Fitting a minibinder to the strands of a cupin

The surface this binder covers is a largely hydrophobic stretch of beta strands on a cupin domain-containing protein from an Altiarchaeota archaeon. Aromatic and aliphatic side chains make up most of it, with a few charged residues among them.

The target sequence: MGEWKDLRNGIRIKSLAKDPARGIQMDIIKLAPGLDDPPHWHNGFEWVYILEGGLEDDNGVHKKGDFLLNYKDQRHKVRTKDGCTALIVWTGSVRSTP

The starting design, a helical minibinder of 73 residues: GELFFFFLPKEEAKRLLRRFLRALLEETGDPREVRRLIEGIRRVGPPEVLEDFADVIEEIERELDRRERRERQ

Folding the sequences together gives this model.
Amino acid sequence: MGEWKDLRNGIRIKSLAKDPARGIQMDIIKLAPGLDDPPHWHNGFEWVYILEGGLEDDNGVHKKGDFLLNYKDQRHKVRTKDGCTALIVWTGSVRSTP
Amino acid sequence: GELFFFFLPKEEAKRLLRRFLRALLEETGDPREVRRLIEGIRRVGPPEVLEDFADVIEEIERELDRRERRERQ
Repeated sequence: MGEWKDLRNGIRIKSLAKDPARGIQMDIIKLAPGLDDPPHWHNGFEWVYILEGGLEDDNGVHKKGDFLLNYKDQRHKVRTKDGCTALIVWTGSVRSTP
Repeated sequence: GELFFFFLPKEEAKRLLRRFLRALLEETGDPREVRRLIEGIRRVGPPEVLEDFADVIEEIERELDRRERRERQ
């Protein structure tokens, strides 16, 4: 059971589980209202289940109850007007270039 | 074999899915949220991956059924 920690501006996480040997972690993530995150690219995969609020990415608008599957090397540009809380599983690292 | 979808061996991907579904149940306390996530996975997942995950999904659905029965009693 983890504490809330700042990941970067407007984004907080609470870790639920980690597998360091495989570079996988499971978190609850909160995006602040008004967040417009710069584009980024994952070196791994990401599963997202939206718990509260919603977010918009290159694939559209996603709301509470939606499940998202984000693949390695895809552009990931995320914004939220009213904030978003989600359960996520992800692996690898995040980079600011393609 | 390997699961290209997740870049994990099949049994590891199944354990991860089980943990993900159970984490949602723990965080929400609500079997209906877990059923909604399962429906989302079935909607977006490739058919061959869903077939491989079927036993884990059914295992969790049985647990949800048991929990809902206890709540009614």

At the start, the binder's second helix lies against target residues including Ile24, Trp47, Leu87 and Val89, while its third helix covers target Tyr49 and Phe67. Each trial makes one substitution in the template, meaning the best design so far. Nothing is measured in a lab: the structures are predicted, and every outcome is computed from them.

Q: What does R19N do in the binder's second helix?

A: It ranks worse, and the template stands. Binder Arg19 only grazes target Ala17 and Met26, yet the asparagine variant has no reliable predicted pose. Such light contacts explain little, though asparagine's low tendency to form helices may contribute.

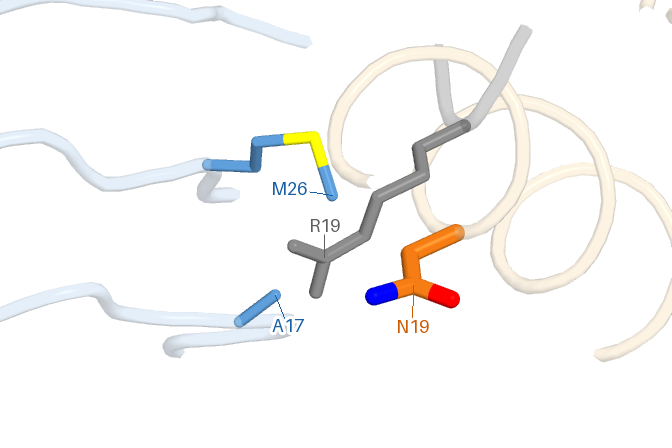
R19N near target Ala17 and Met26, with the old side chain in gray, the new one in orange and target residues in blue. Only one of the repeated predictions is pictured each time, with dashes for its possible hydrogen bonds; the text follows the consensus of the predictions, so the two can differ.

Q: How does L16M, a turn earlier in that helix, fare?

A: The variant is a poorer predicted binder and is dropped. Binder Leu16 nestles among target Ile24, Phe45, Trp47 and Val89, whereas with methionine the binder's placement becomes uncertain. Both side chains are hydrophobic, so the site may prefer leucine's compact branch to a longer, more flexible chain.

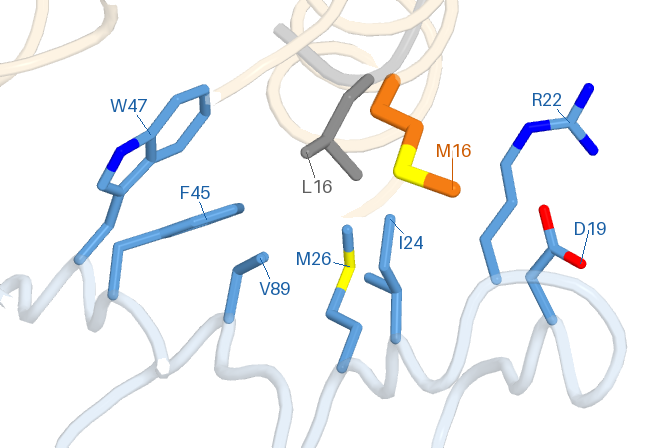
L16M laid onto the earlier design's pose, with target residues including Ile24, Phe45, Trp47 and Val89.

Q: What happens with F5E in the first helix?

A: Computed binding goes up sharply, and this becomes the template. Binder Phe5 only brushes target Trp47, and the glutamate has no consistent partner. Elsewhere, binder Leu3 and Val44 gain contacts with target Tyr71 and Leu69 respectively, binder Glu27 forms a salt bridge with target Lys14, and binder Arg15 no longer sits near the like charge of target Arg22. The benefit may therefore come from the binder settling differently.

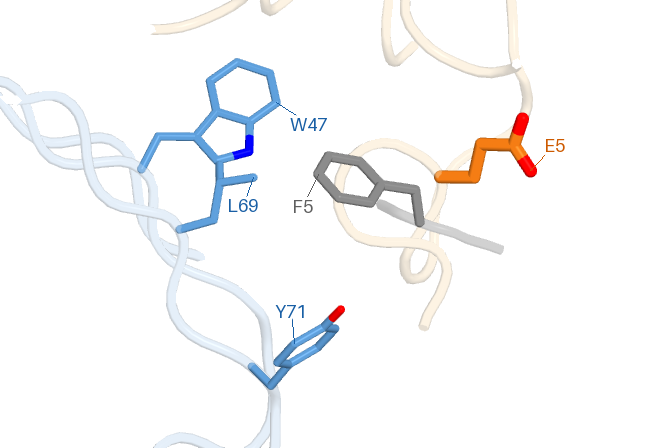
F5E with target Trp47, Leu69 and Tyr71.

Q: What comes of L24I in the second helix?

A: It ranks far worse and is not kept. Binder Leu24 rests against target Tyr49 and Leu87, but the isoleucine variant cannot be placed with confidence. The two residues are the same size, which points to shape: branching next to the backbone may fit this spot poorly.

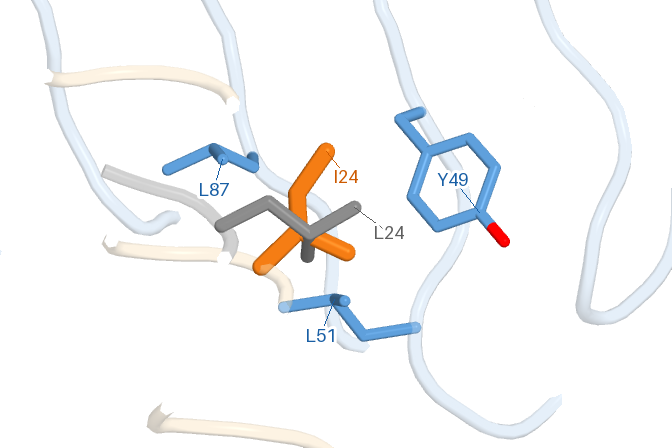
L24I with target Tyr49, Leu51 and Leu87.

Q: What is the effect of G45M, in the loop after the third helix?

A: It is predicted to improve binding greatly and joins F5E in the template. Binder Gly45 has no lasting contact with the target, while methionine reaches target Trp47 and Phe67. Its flexible, nonpolar chain probably helps by covering these aromatic rings. Binder Ala23 also picks up target Met26 and binder Phe53 meets target Trp47, although binder Leu3 leaves target Tyr71.

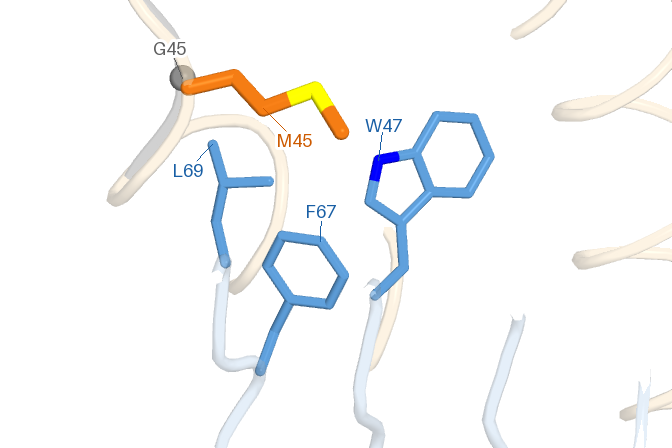
G45M with target Trp47, Phe67 and Leu69.

Q: How does F20I, in the middle of the second helix, compare?

A: It is strongly disfavored by the calculation, so phenylalanine stays. Binder Phe20 spans target Trp47, Phe67, Leu87, Ile88 and Val89, at the heart of the patch. No dependable pose emerges with isoleucine, which presumably cannot fill the space of a broad, flat ring.

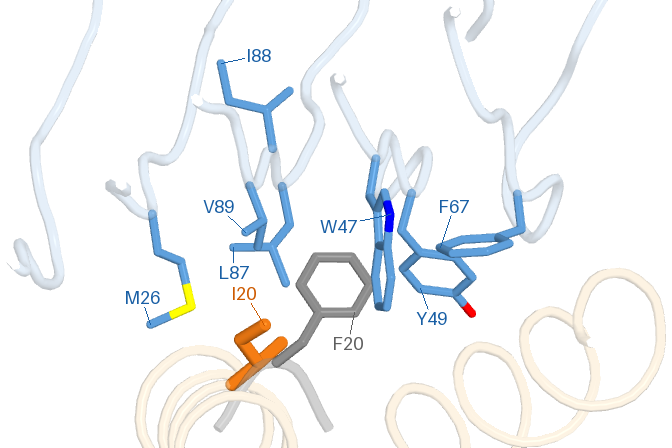
F20I among target residues including Trp47, Phe67, Leu87 and Val89.

Q: What about V44I in the third helix?

A: Computed binding goes down steeply, and valine is retained. Both side chains touch target Phe67 and Leu69, so the contacts do not explain the drop. One possibility is that the fit leaves little room for an extra methyl group.

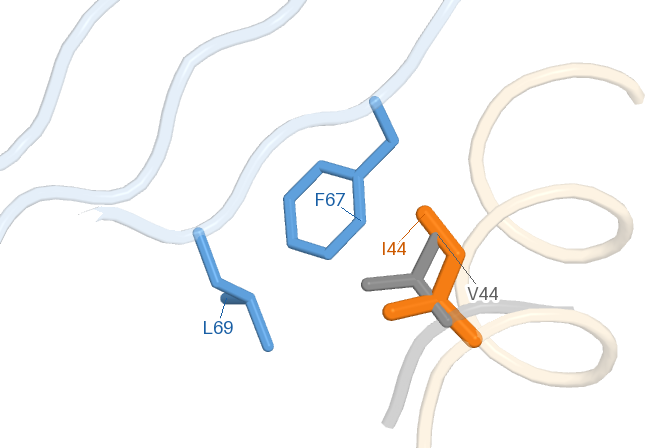
V44I with target Phe67 and Leu69.

Q: Where does I41V, in the same helix, rank?

A: It ranks worse and is set aside. Valine still touches target Phe67, as binder Ile41 does, but may cover the ring less fully. Binder Phe20 also gains target Tyr49 while binder Ala23 loses target Met26, so the cost may not be purely local.

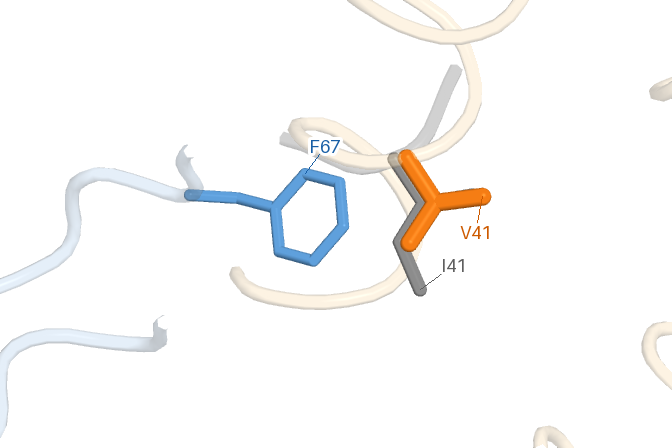
I41V beside target Phe67.

Q: What does L24F do in the second helix?

A: It gives a far poorer predicted binder, leaving the template unchanged. Leucine's packing against target Tyr49 and Leu87 gives way to an uncertain pose. Together with L24I, this suggests that the position depends on leucine's particular shape, and that being hydrophobic is not enough.

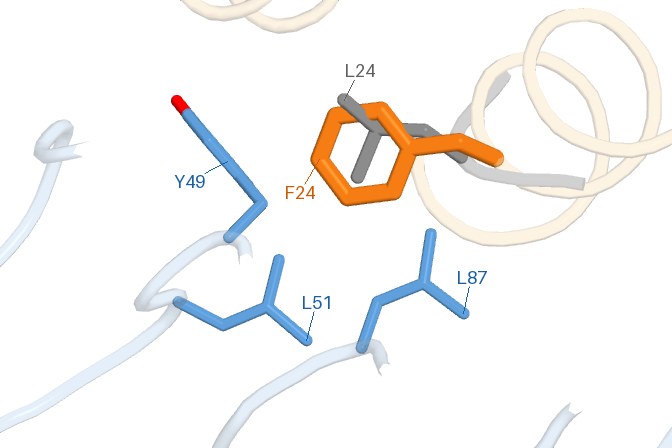
L24F laid onto the earlier design's pose, with target Tyr49, Leu51 and Leu87.

Q: How does E5L in the first helix turn out?

A: It ranks better and becomes the template, with Met45 retained. By this stage binder Glu5 lies against target Tyr71, and leucine keeps that contact, plausibly as a better nonpolar partner for the ring. Binder Leu8 also gains target Arg22. The improvement comes even though binder Glu27 loses both its salt bridge to target Lys14 and its contact with target Leu16, and binder Glu12 now sits near the like charge of target Asp19.

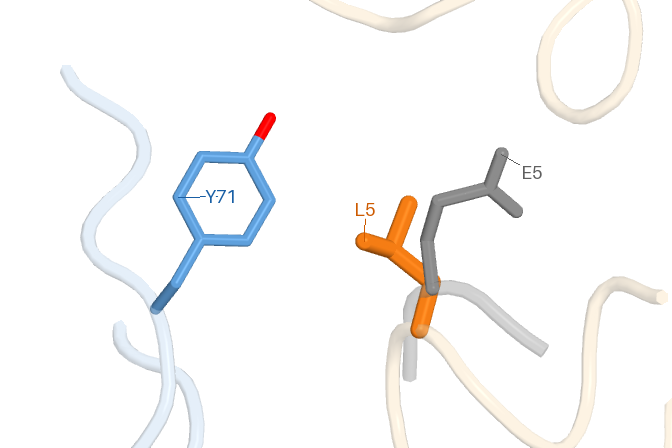
E5L beside target Tyr71.

Q: What follows from L37A in the third helix?

A: Computed binding is about the same, and the template keeps leucine. Binder Leu37 touches target Tyr49 and Phe67, while alanine reaches only Tyr49, and binder Val44 loses target Leu69. Binder Phe20 and Glu33 both gain packing against target Tyr49, which may make up the difference.

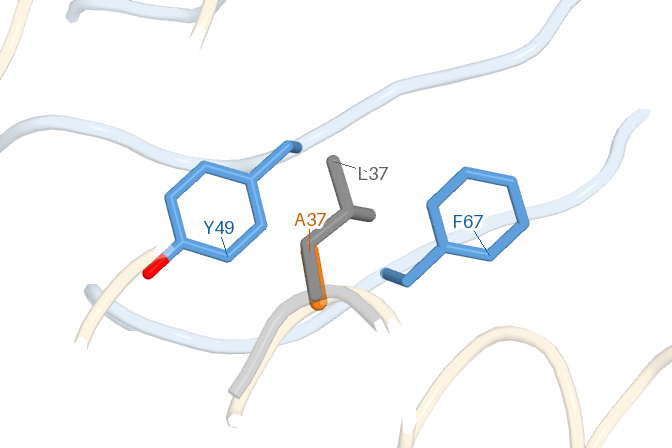
L37A with target Tyr49 and Phe67.

Q: How does the charge reversal E26R, in the second helix, fare?

A: It is predicted to impair binding severely and is discarded. Neither side chain holds a steady contact with the target, and the only shift is that target Met26 touches binder Phe20 in place of Ala23. That hardly explains so large a loss. An altered charge balance within the binder is one untested possibility.

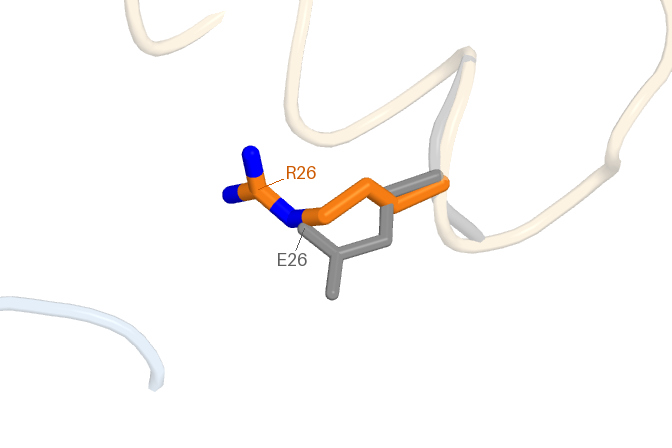
E26R on the binder, with no target residue close enough to be drawn.

Q: What happens with V44A in the third helix?

A: It ranks far worse, so valine stays. Alanine still touches target Phe67 and Leu69, and binder Phe20 gains target Met26. However, binder Met45 loses target Phe67, binder Phe53 loses target Trp47, and the salt bridge from binder Glu33 to target Lys64 disappears. Since larger and smaller side chains both fare badly, valine may set the spacing for this part of the interface.

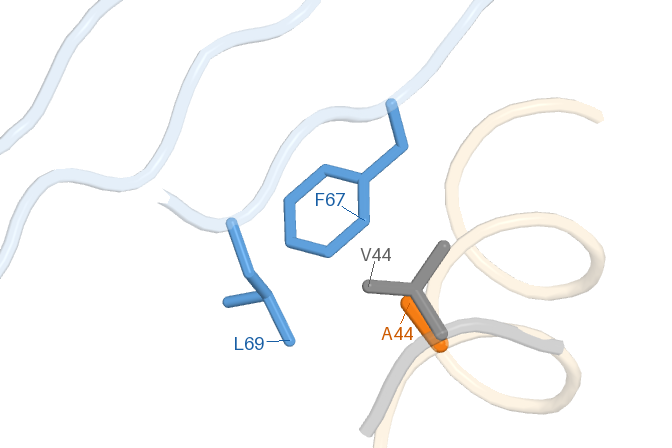
V44A with target Phe67 and Leu69.

Q: What is the effect of R19A in the second helix?

A: It ranks about level with the template and is not adopted. Arginine skims target Ala17 and Met26, and alanine skims only Met26. The long, charged side chain thus seems dispensable. This fits the idea that R19N suffers from introducing asparagine into a helix, although the two trials use different templates.

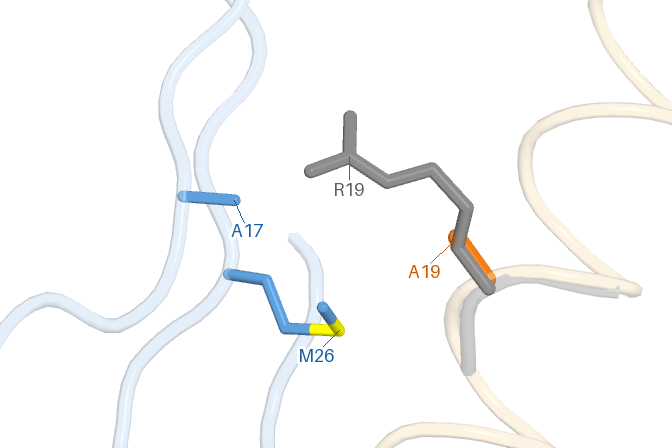
R19A near target Ala17 and Met26.

Q: And A23V, one turn further along?

A: It is disfavored by the calculation, and alanine remains. Valine keeps alanine's contact with target Met26 and adds target Leu87. Binder Arg19 and Phe20 also settle against Met26, while binder Leu8 loses target Arg22. Added contacts need not mean a better fit, and the bulkier, branched residue may strain or shift the helix.

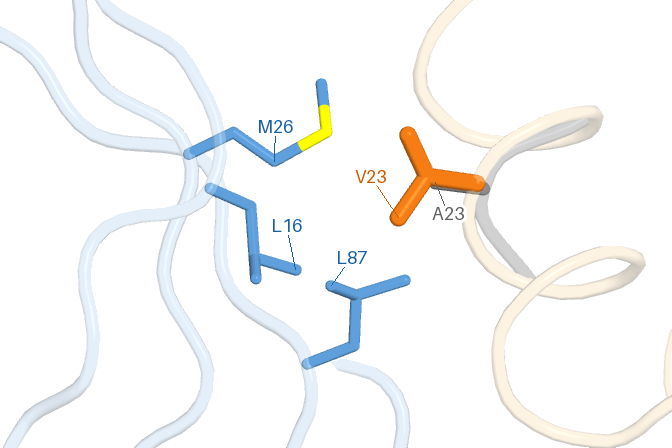
A23V with target Leu16, Met26 and Leu87.

Q: What does L16Y do in the binder's second helix?

A: Computed binding goes down a long way, and leucine is kept. Tyrosine holds on to target Ile24 and Trp47 and reaches target Asp19, forming a hydrogen bond, but gives up leucine's contacts with target Phe45 and Val89. Binder Leu8 also loses target Arg22. The new polar bond apparently cannot repay the lost packing, and as with L16M, leucine's shape seems the closer match.

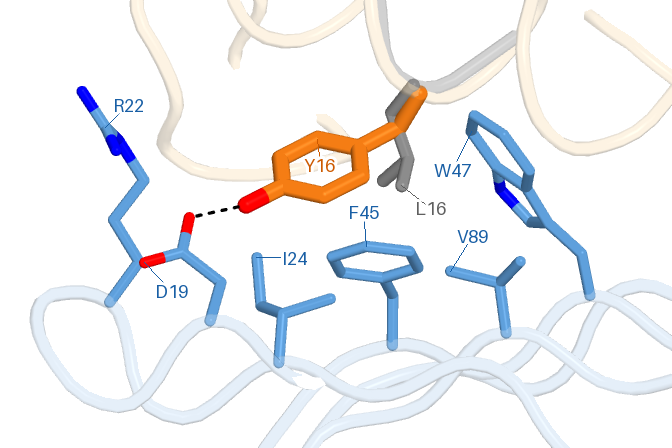
L16Y among target residues including Asp19, Ile24, Phe45, Trp47 and Val89.

The best design overall is F5L/G45M, with position 5 reaching leucine by way of glutamate. It is a far better predicted binder than the starting design, and its interface is modelled with confidence.

The final sequence: GELFLFFLPKEEAKRLLRRFLRALLEETGDPREVRRLIEGIRRVMPPEVLEDFADVIEEIERELDRRERRERQ

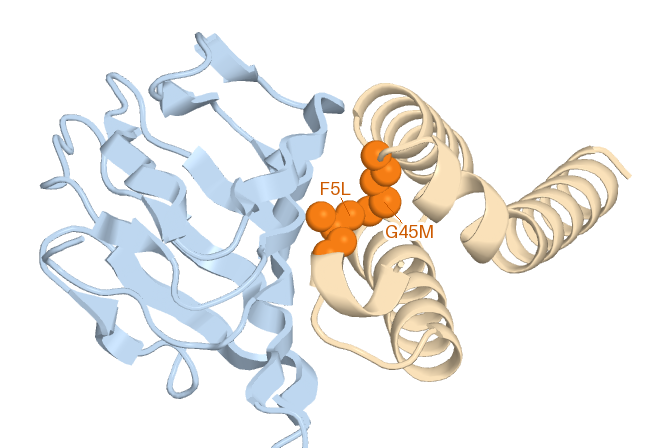
The whole final complex, with the target in pale blue, the binder in pale orange and the side chains changed by F5L/G45M as orange spheres.

The predictions favor a binder that covers this target's hydrophobic strands with closely fitted side chains. On the binder's second helix, that means leucine at 16 against target Ile24, Phe45, Trp47 and Val89, phenylalanine at 20 across the middle of the patch, and leucine at 24 against target Tyr49 and Leu87, with a small alanine at 23. On the third helix, isoleucine at 41 and valine at 44 are preferred over the alternatives tried beside target Phe67.

Around that core, the calculation favors methionine at binder position 45, reaching target Trp47 and Phe67, and leucine at 5 beside target Tyr71. Binder positions 19 and 37 each accept alanine with little predicted change. The substitutions to avoid are those that resize or reshape the core side chains, even conservatively, along with asparagine at 19 and arginine at 26, where predicted binding suffers despite little or no direct contact with the target.